# Fitting a helical minibinder to bacterial calpastatin

This site on the target, a bacterial protein annotated as calpastatin, posed a problem of mixed chemistry. Its helices and adjoining loops set leucine, valine and cysteine among glutamines and glutamates, so a binder had to cover nonpolar surface while leaving polar groups with water or a partner. The structures and binding outcomes described here are computed predictions and may be mistaken.

Target sequence: MAALDRFVEAQSRDYPSVVAELQRGSKRSHWIWYIFPQVAGLGRSETARFYAISTLSEAKAYLAHPLLGARLRECVQLMLCWQPERSAATILGELDAMKLRSSLTLFEAAGGGALFGRAIDGFFEGRRDENTLRIVGLTAPRTK

Starting binder, 63 residues: SPRWKDLTPEQRRERRRRNRIARILLPILYAGKEAAVAAGVDPEIAMAAYYPAFDEVAKLTEV

The two are predicted to dock like this:
Amino acid sequence: MAALDRFVEAQSRDYPSVVAELQRGSKRSHWIWYIFPQVAGLGRSETARFYAISTLSEAKAYLAHPLLGARLRECVQLMLCWQPERSAATILGELDAMKLRSSLTLFEAAGGGALFGRAIDGFFEGRRDENTLRIVGLTAPRTK
Amino acid sequence: SPRWKDLTPEQRRERRRRNRIARILLPILYAGKEAAVAAGVDPEIAMAAYYPAFDEVAKLTEV
Repeated sequence: MAALDRFVEAQSRDYPSVVAELQRGSKRSHWIWYIFPQVAGLGRSETARFYAISTLSEAKAYLAHPLLGARLRECVQLMLCWQPERSAATILGELDAMKLRSSLTLFEAAGGGALFGRAIDGFFEGRRDENTLRIVGLTAPRTK
Repeated sequence: SPRWKDLTPEQRRERRRRNRIARILLPILYAGKEAAVAAGVDPEIAMAAYYPAFDEVAKLTEV
């Protein structure tokens, strides 16, 4: 079975609820790990490790997946619609906002396009997650 | 660098207006797609109609 099946399975039960919470601007249930996945090496819980994206190649596959890529873009766009009225922390909570930043950084690095950069600019003042960039073998813009 | 602090007050007002419109419309499009599937429309057909409309509305949040 494909490595990305774990995301399809998790979302098969919750995705309508995820959309509803984002549409209301307030996350209420526990879905951050499989809706805004992070690169491996950031989260330490069993759940974080299970849903971690192992490599930049896997992130590219996630973006290209007809279901998962479309849903990721949907969710980012639903977040963006709350600007400037709600911060990422107001919508998601402080810890999950940091996971969002890491996820946006990963998928921008994977070639997801301008959407991810716009979200980073709007919610995080353009600050990419340097830990994510280091893990995937990229450096911050001011590396020599 | 952050895009918001580079915007003029007029540009910020226009961006807020456009984002508010998208925030209203995107839930309507999503609910319509779900209702079509529930009424028996082939999910693949419903999705093919939904995503172009979603993408057009999503352009409102672009700078």

Each candidate was made by editing the working design, the best binder so far, and was compared with it.

## The N-terminal loop and first helix

With alanine in place of Ser1 and tyrosine in place of Arg3, the binder was predicted to bind about as well as before. Ala1 sat closer against the target's Asp121, while Tyr3 kept that neighbour, reached Gly126 and hydrogen-bonded to the backbone of Glu125. The added contacts brought no evident benefit, and neither edit was kept.

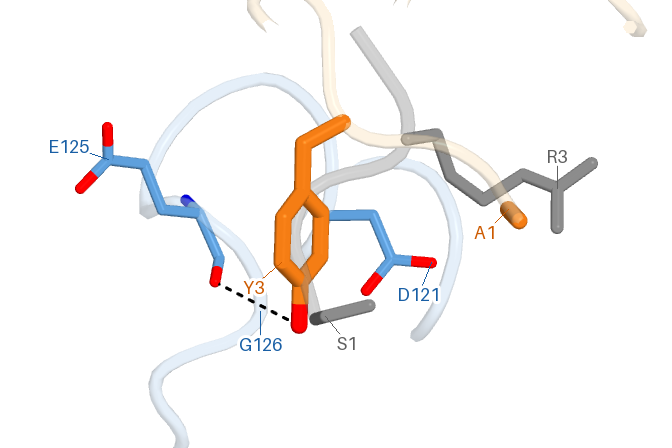
Alanine in place of Ser1 and tyrosine in place of Arg3, with old side chains gray, new ones orange, and target Asp121, Glu125 and Gly126 blue. Dashes in these pictures mark polar contacts in a single prediction; some don't hold up in repeat predictions, and the text doesn't count them.

Alanine in place of Pro27 appeared beneficial to predicted binding and entered the working design. Contact with the target's Gln23 dwindled, but binder Arg16 gained target Glu85, and binder Glu44 gained target Pro66 and Leu67. Proline interrupts helical hydrogen bonding, so its removal may have let the first helix settle better.

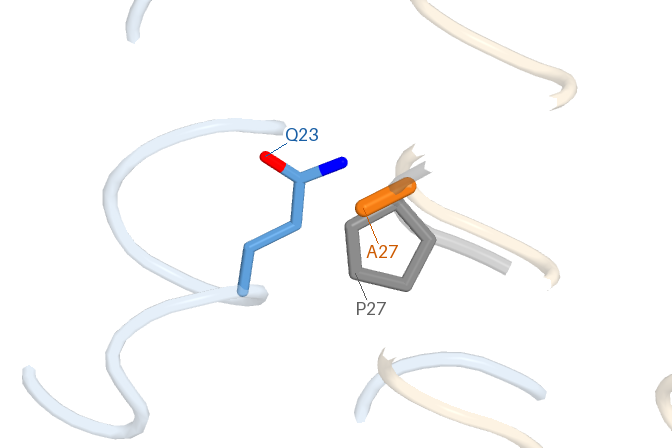
Alanine in place of Pro27, beside target Gln23.

The candidate with serine in place of Ala39 was modelled as neither stronger nor weaker and was set aside. Neither residue made lasting contact with the target.

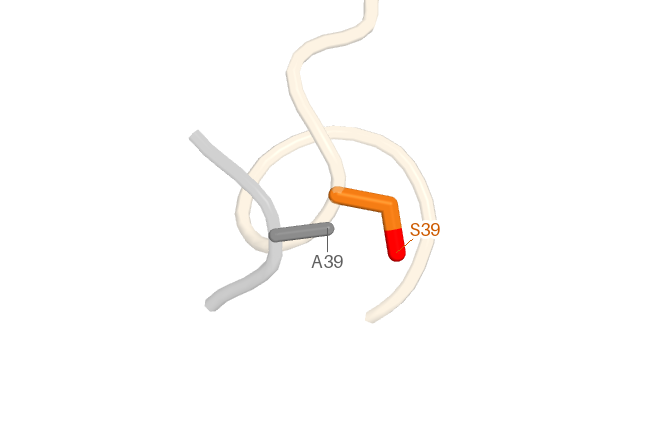
Serine in place of Ala39, with no target residue near enough to draw.

With lysine in place of Arg20, binding was expected to stay about the same. The edit preserved the charge at a helix position with no consistent target partner, and arginine stayed.

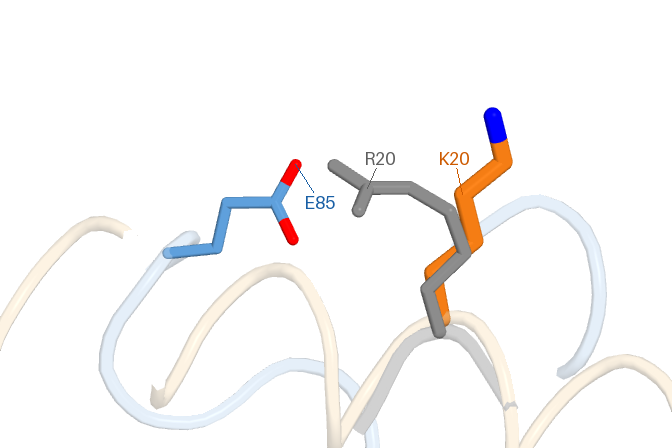
Lysine in place of Arg20, with target Glu85.

Asparagine in place of Ser1 appeared inconsequential for computed binding and was dropped. The binder's tip merely traded a glancing touch on the target's Asp121 for contact with Gly122.

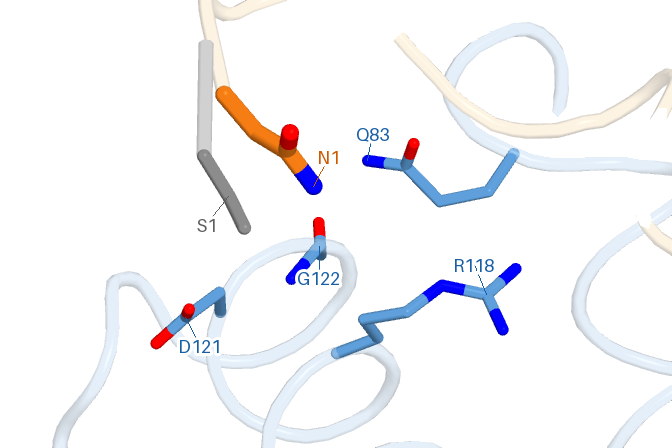
Asparagine in place of Ser1, the old binder overlaid on the new pose, with target Gln83, Arg118, Asp121 and Gly122.

## Around the target's Cys81

The candidate with leucine in place of Asn19 and glutamate in place of Arg23 was predicted to be a far weaker binder and was discarded. Asn19 had hydrogen-bonded to the target's Gln83 backbone. Arg23 had done so to its Cys81 backbone, while lying against Trp82 and forming a salt bridge with Glu85. The edited binder could not be placed reliably. Charge repulsion from Glu85 was a plausible cause, but the two edits were not separated.

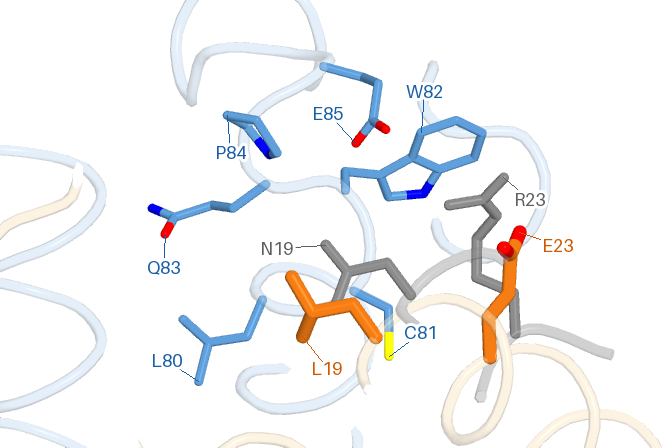
Leucine in place of Asn19 and glutamate in place of Arg23, with target Leu80 through Glu85.

With aspartate in place of both Asn19 and Glu44, the binder was expected to bind far worse, and neither edit was kept. Asp19 lost the backbone hydrogen bond and only grazed the target around Cys81. The shorter Asp44 left target Pro66 and Leu67, and binder Met47 lost target Ala70. Either edit could have contributed.

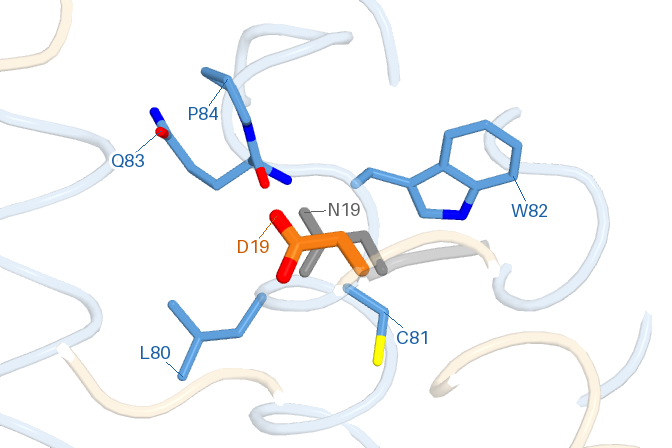
Aspartate in place of Asn19, with target Leu80 through Pro84.

Tyrosine in place of Trp4, together with phenylalanine in place of Asn19, improved predicted binding, and both were carried forward. Tyr4 rested on the target's Pro84 as tryptophan had. Phe19 gave up the hydrogen bond but covered target Leu80, Cys81 and Gln83, while binder Arg16 lost target Glu85. Broader nonpolar contact may have outweighed those losses, although the gain belonged to the pair.

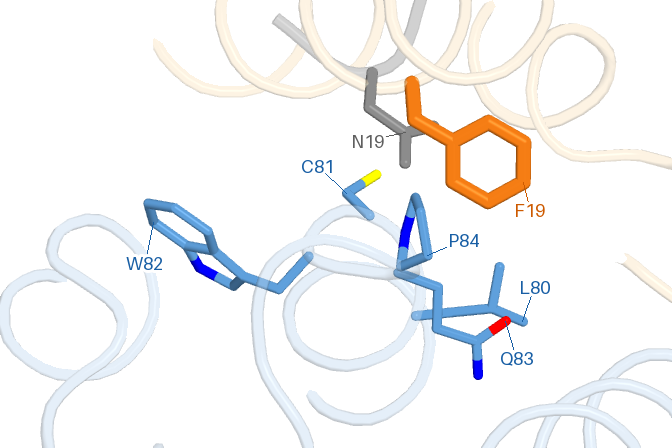
Phenylalanine in place of Asn19, with target Leu80 through Pro84.

## Along the second helix

The candidate with isoleucine in place of Glu44 was computed to be neither stronger nor weaker, so glutamate remained. Both side chains lay against the target's Pro66 and Leu67, suggesting that charge mattered little there.

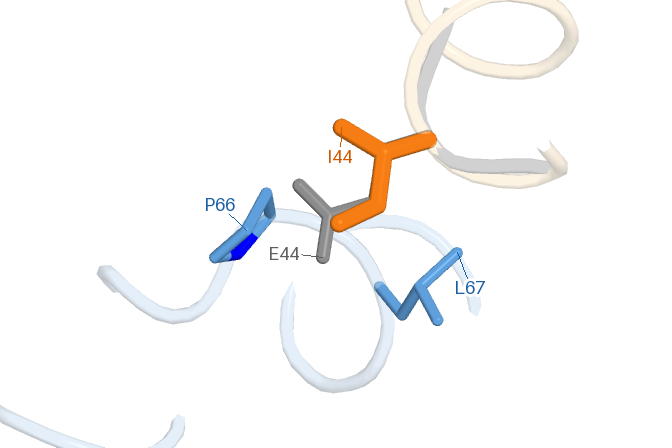
Isoleucine in place of Glu44, beside target Pro66 and Leu67.

With threonine in place of Ala58, predicted binding was much the same, and alanine stayed. Both met the target's Gln77. Binder Tyr30 lost target Glu74, and binder Glu44 lost target Pro66 and Leu67, at no apparent cost.

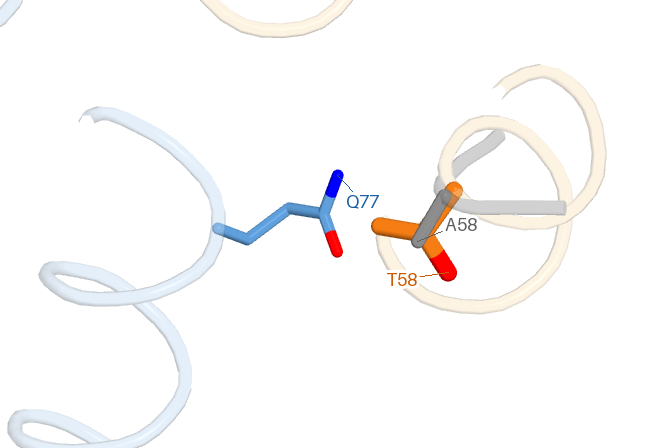
Threonine in place of Ala58, beside target Gln77.

Methionine in place of Phe19, with tyrosine in place of Phe54, appeared detrimental to modelled binding, and the pair was dropped. Met19 retained only Cys81 of the target patch that the ring had covered. Tyr54 kept target Glu74 and Gln77 and added a hydrogen bond to the Glu74 backbone, while binder Glu62 gained a salt bridge with target Arg118. These polar gains apparently failed to offset lost contacts at binder positions 19, 44 and 47.

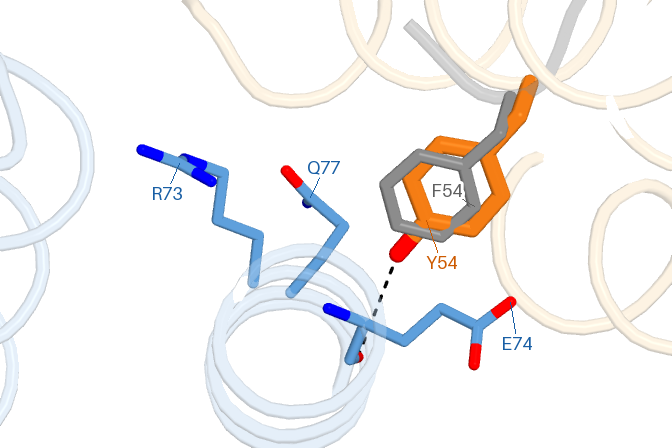
Tyrosine in place of Phe54, with target Arg73, Glu74 and Gln77.

## The aromatic side chains of both helices

The candidate with tryptophan in place of Tyr30 was predicted to be the stronger binder and became the working design. Tyrosine had touched the target's Val19 and Glu74, whereas the larger indole spanned its Tyr15, Pro16 and Val19. This largely nonpolar patch probably suited a broad ring, enough to outweigh the contacts lost by binder Glu44 and Met47.

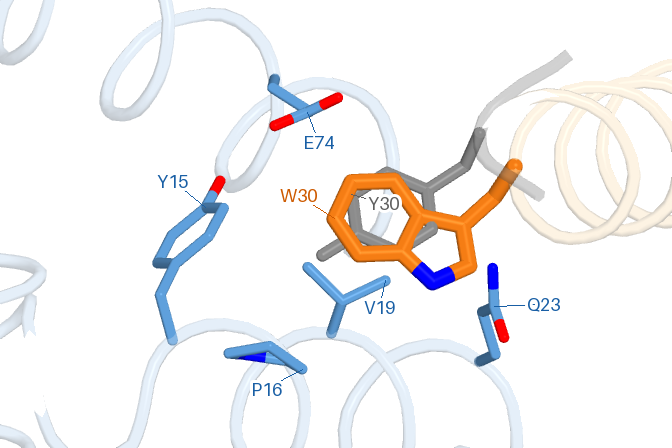
Tryptophan in place of Tyr30, with target Tyr15, Pro16, Val19, Gln23 and Glu74.

With leucine in place of Phe19, the binder was expected to bind worse, so phenylalanine stayed. Leucine met the target's Cys81 but no longer Leu80 or Gln83. Binder Arg15 gained hydrogen bonds to target Gln83, and binder Arg16 shifted from target Pro84 to Glu85, without making up the difference. This lone edit suggested that position 19 needed the ring's reach as well as its hydrophobicity.

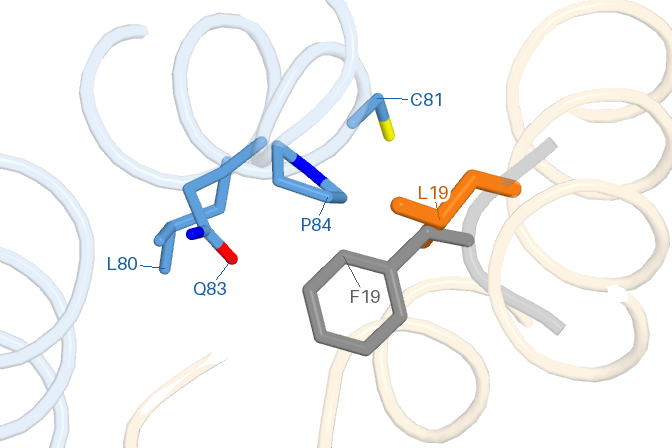
Leucine in place of Phe19, with target Leu80, Cys81, Gln83 and Pro84.

Valine in place of Tyr50, with tyrosine in place of Ala58, appeared severely detrimental to predicted binding, and both were rejected. Tyr50 had lain against and hydrogen-bonded to the target's Glu74, and Ala58 had sat against its Gln77. No dependable bound arrangement emerged afterward. Valine cannot supply that bond, and tyrosine may have crowded position 58, but the share of each was unknown.

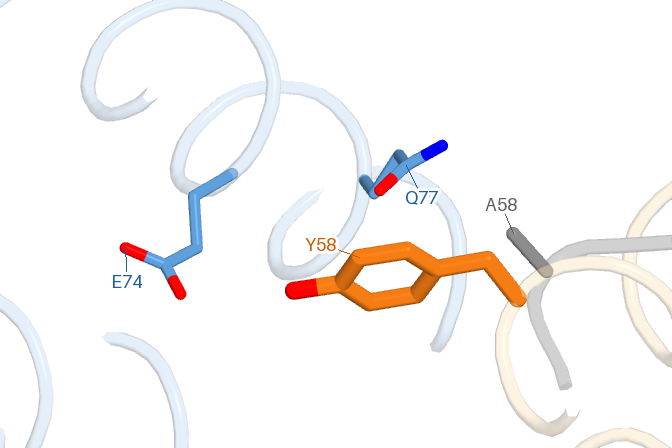
Tyrosine in place of Ala58, with target Glu74 and Gln77.

## Near the target's Leu78 and Arg118

The candidate with histidine in place of Leu26 and valine in place of Ala49 was modelled as neither stronger nor weaker and was not adopted. His26 kept leucine's contact with the target's Leu78 and added a hydrogen bond to Gln77, perhaps paying for the burial of a more polar ring. Binder Phe54 also reached Leu78, while position 49 stayed out of regular contact.

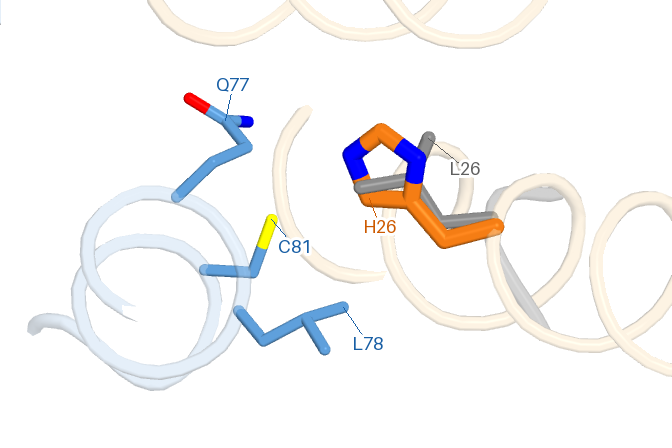
Histidine in place of Leu26, with target Gln77, Leu78 and Cys81.

With lysine in place of Leu26, the binder was predicted to bind far worse, and leucine remained. Lysine still met the target's Leu78, and binder Phe54 gained that contact too, so the contacts did not explain the drop. Burying an unpaired charge was a possible cost, one that a mostly neutral histidine would have escaped.

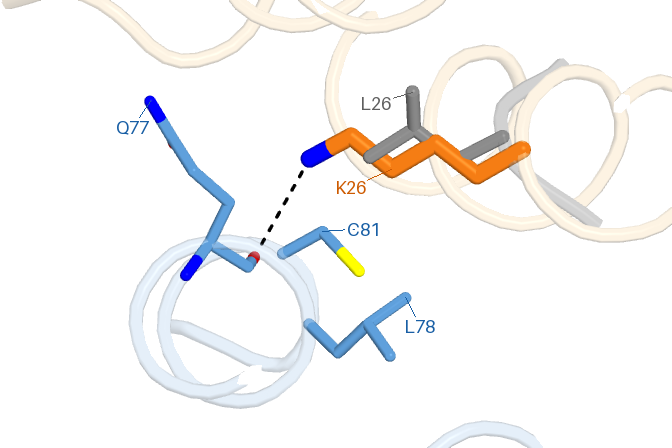
Lysine in place of Leu26, with target Gln77, Leu78 and Cys81.

Leucine in place of Glu62 appeared to matter little to computed binding and was left out. It rested against the target's Arg118, which glutamate had only brushed, but this terminal loop may have been too exposed to benefit.

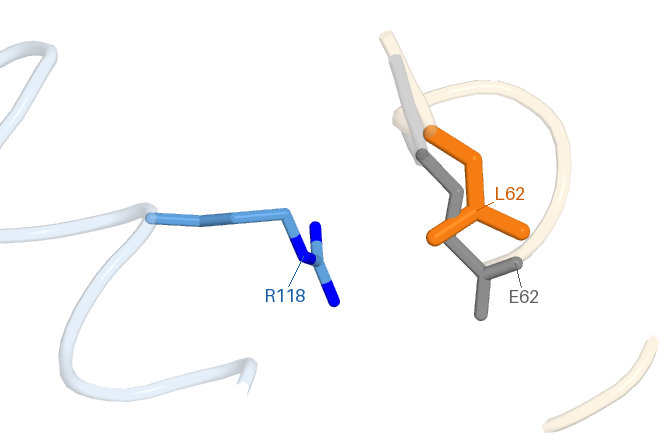
Leucine in place of Glu62, beside target Arg118.

## The interface as a whole

The best design carried tyrosine in place of Trp4, phenylalanine in place of Asn19, alanine in place of Pro27 and tryptophan in place of Tyr30. It was predicted to bind far better than the starting binder, with a confidently modelled interface.

Final sequence: SPRYKDLTPEQRRERRRRFRIARILLAILWAGKEAAVAAGVDPEIAMAAYYPAFDEVAKLTEV

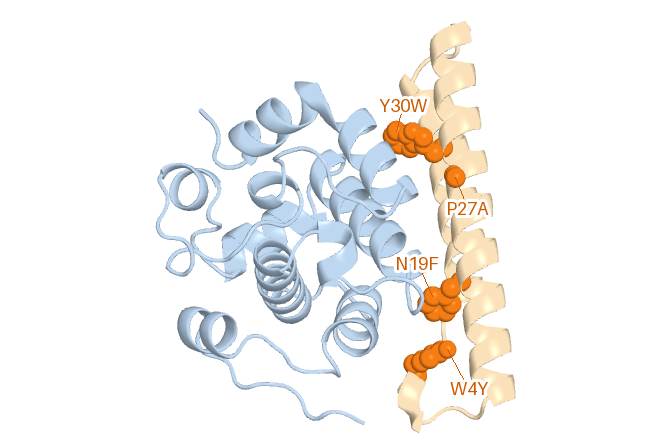
The final complex, with the target pale blue, the binder pale orange, and side chains that differ from the start as orange spheres.

The predictions favored a first helix with alanine rather than proline at 27 and broad aromatic rings on either side: phenylalanine at 19 over the target's Leu80, Cys81 and Gln83, and tryptophan at 30 over its Tyr15, Pro16 and Val19. Binder position 26 suited an uncharged side chain against target Leu78.

They also favored keeping binder Arg23 paired with target Glu85, binder Tyr50 bonded to target Glu74, and a small residue at 58 beside target Gln77, although the losses at these positions came only from paired edits. Extra contacts at the binder's ends offered little. The clearest things to avoid were lysine at 26 and leucine at 19, followed, less certainly, by acidic residues at 19 or 23, valine at 50 and a bulky ring at 58.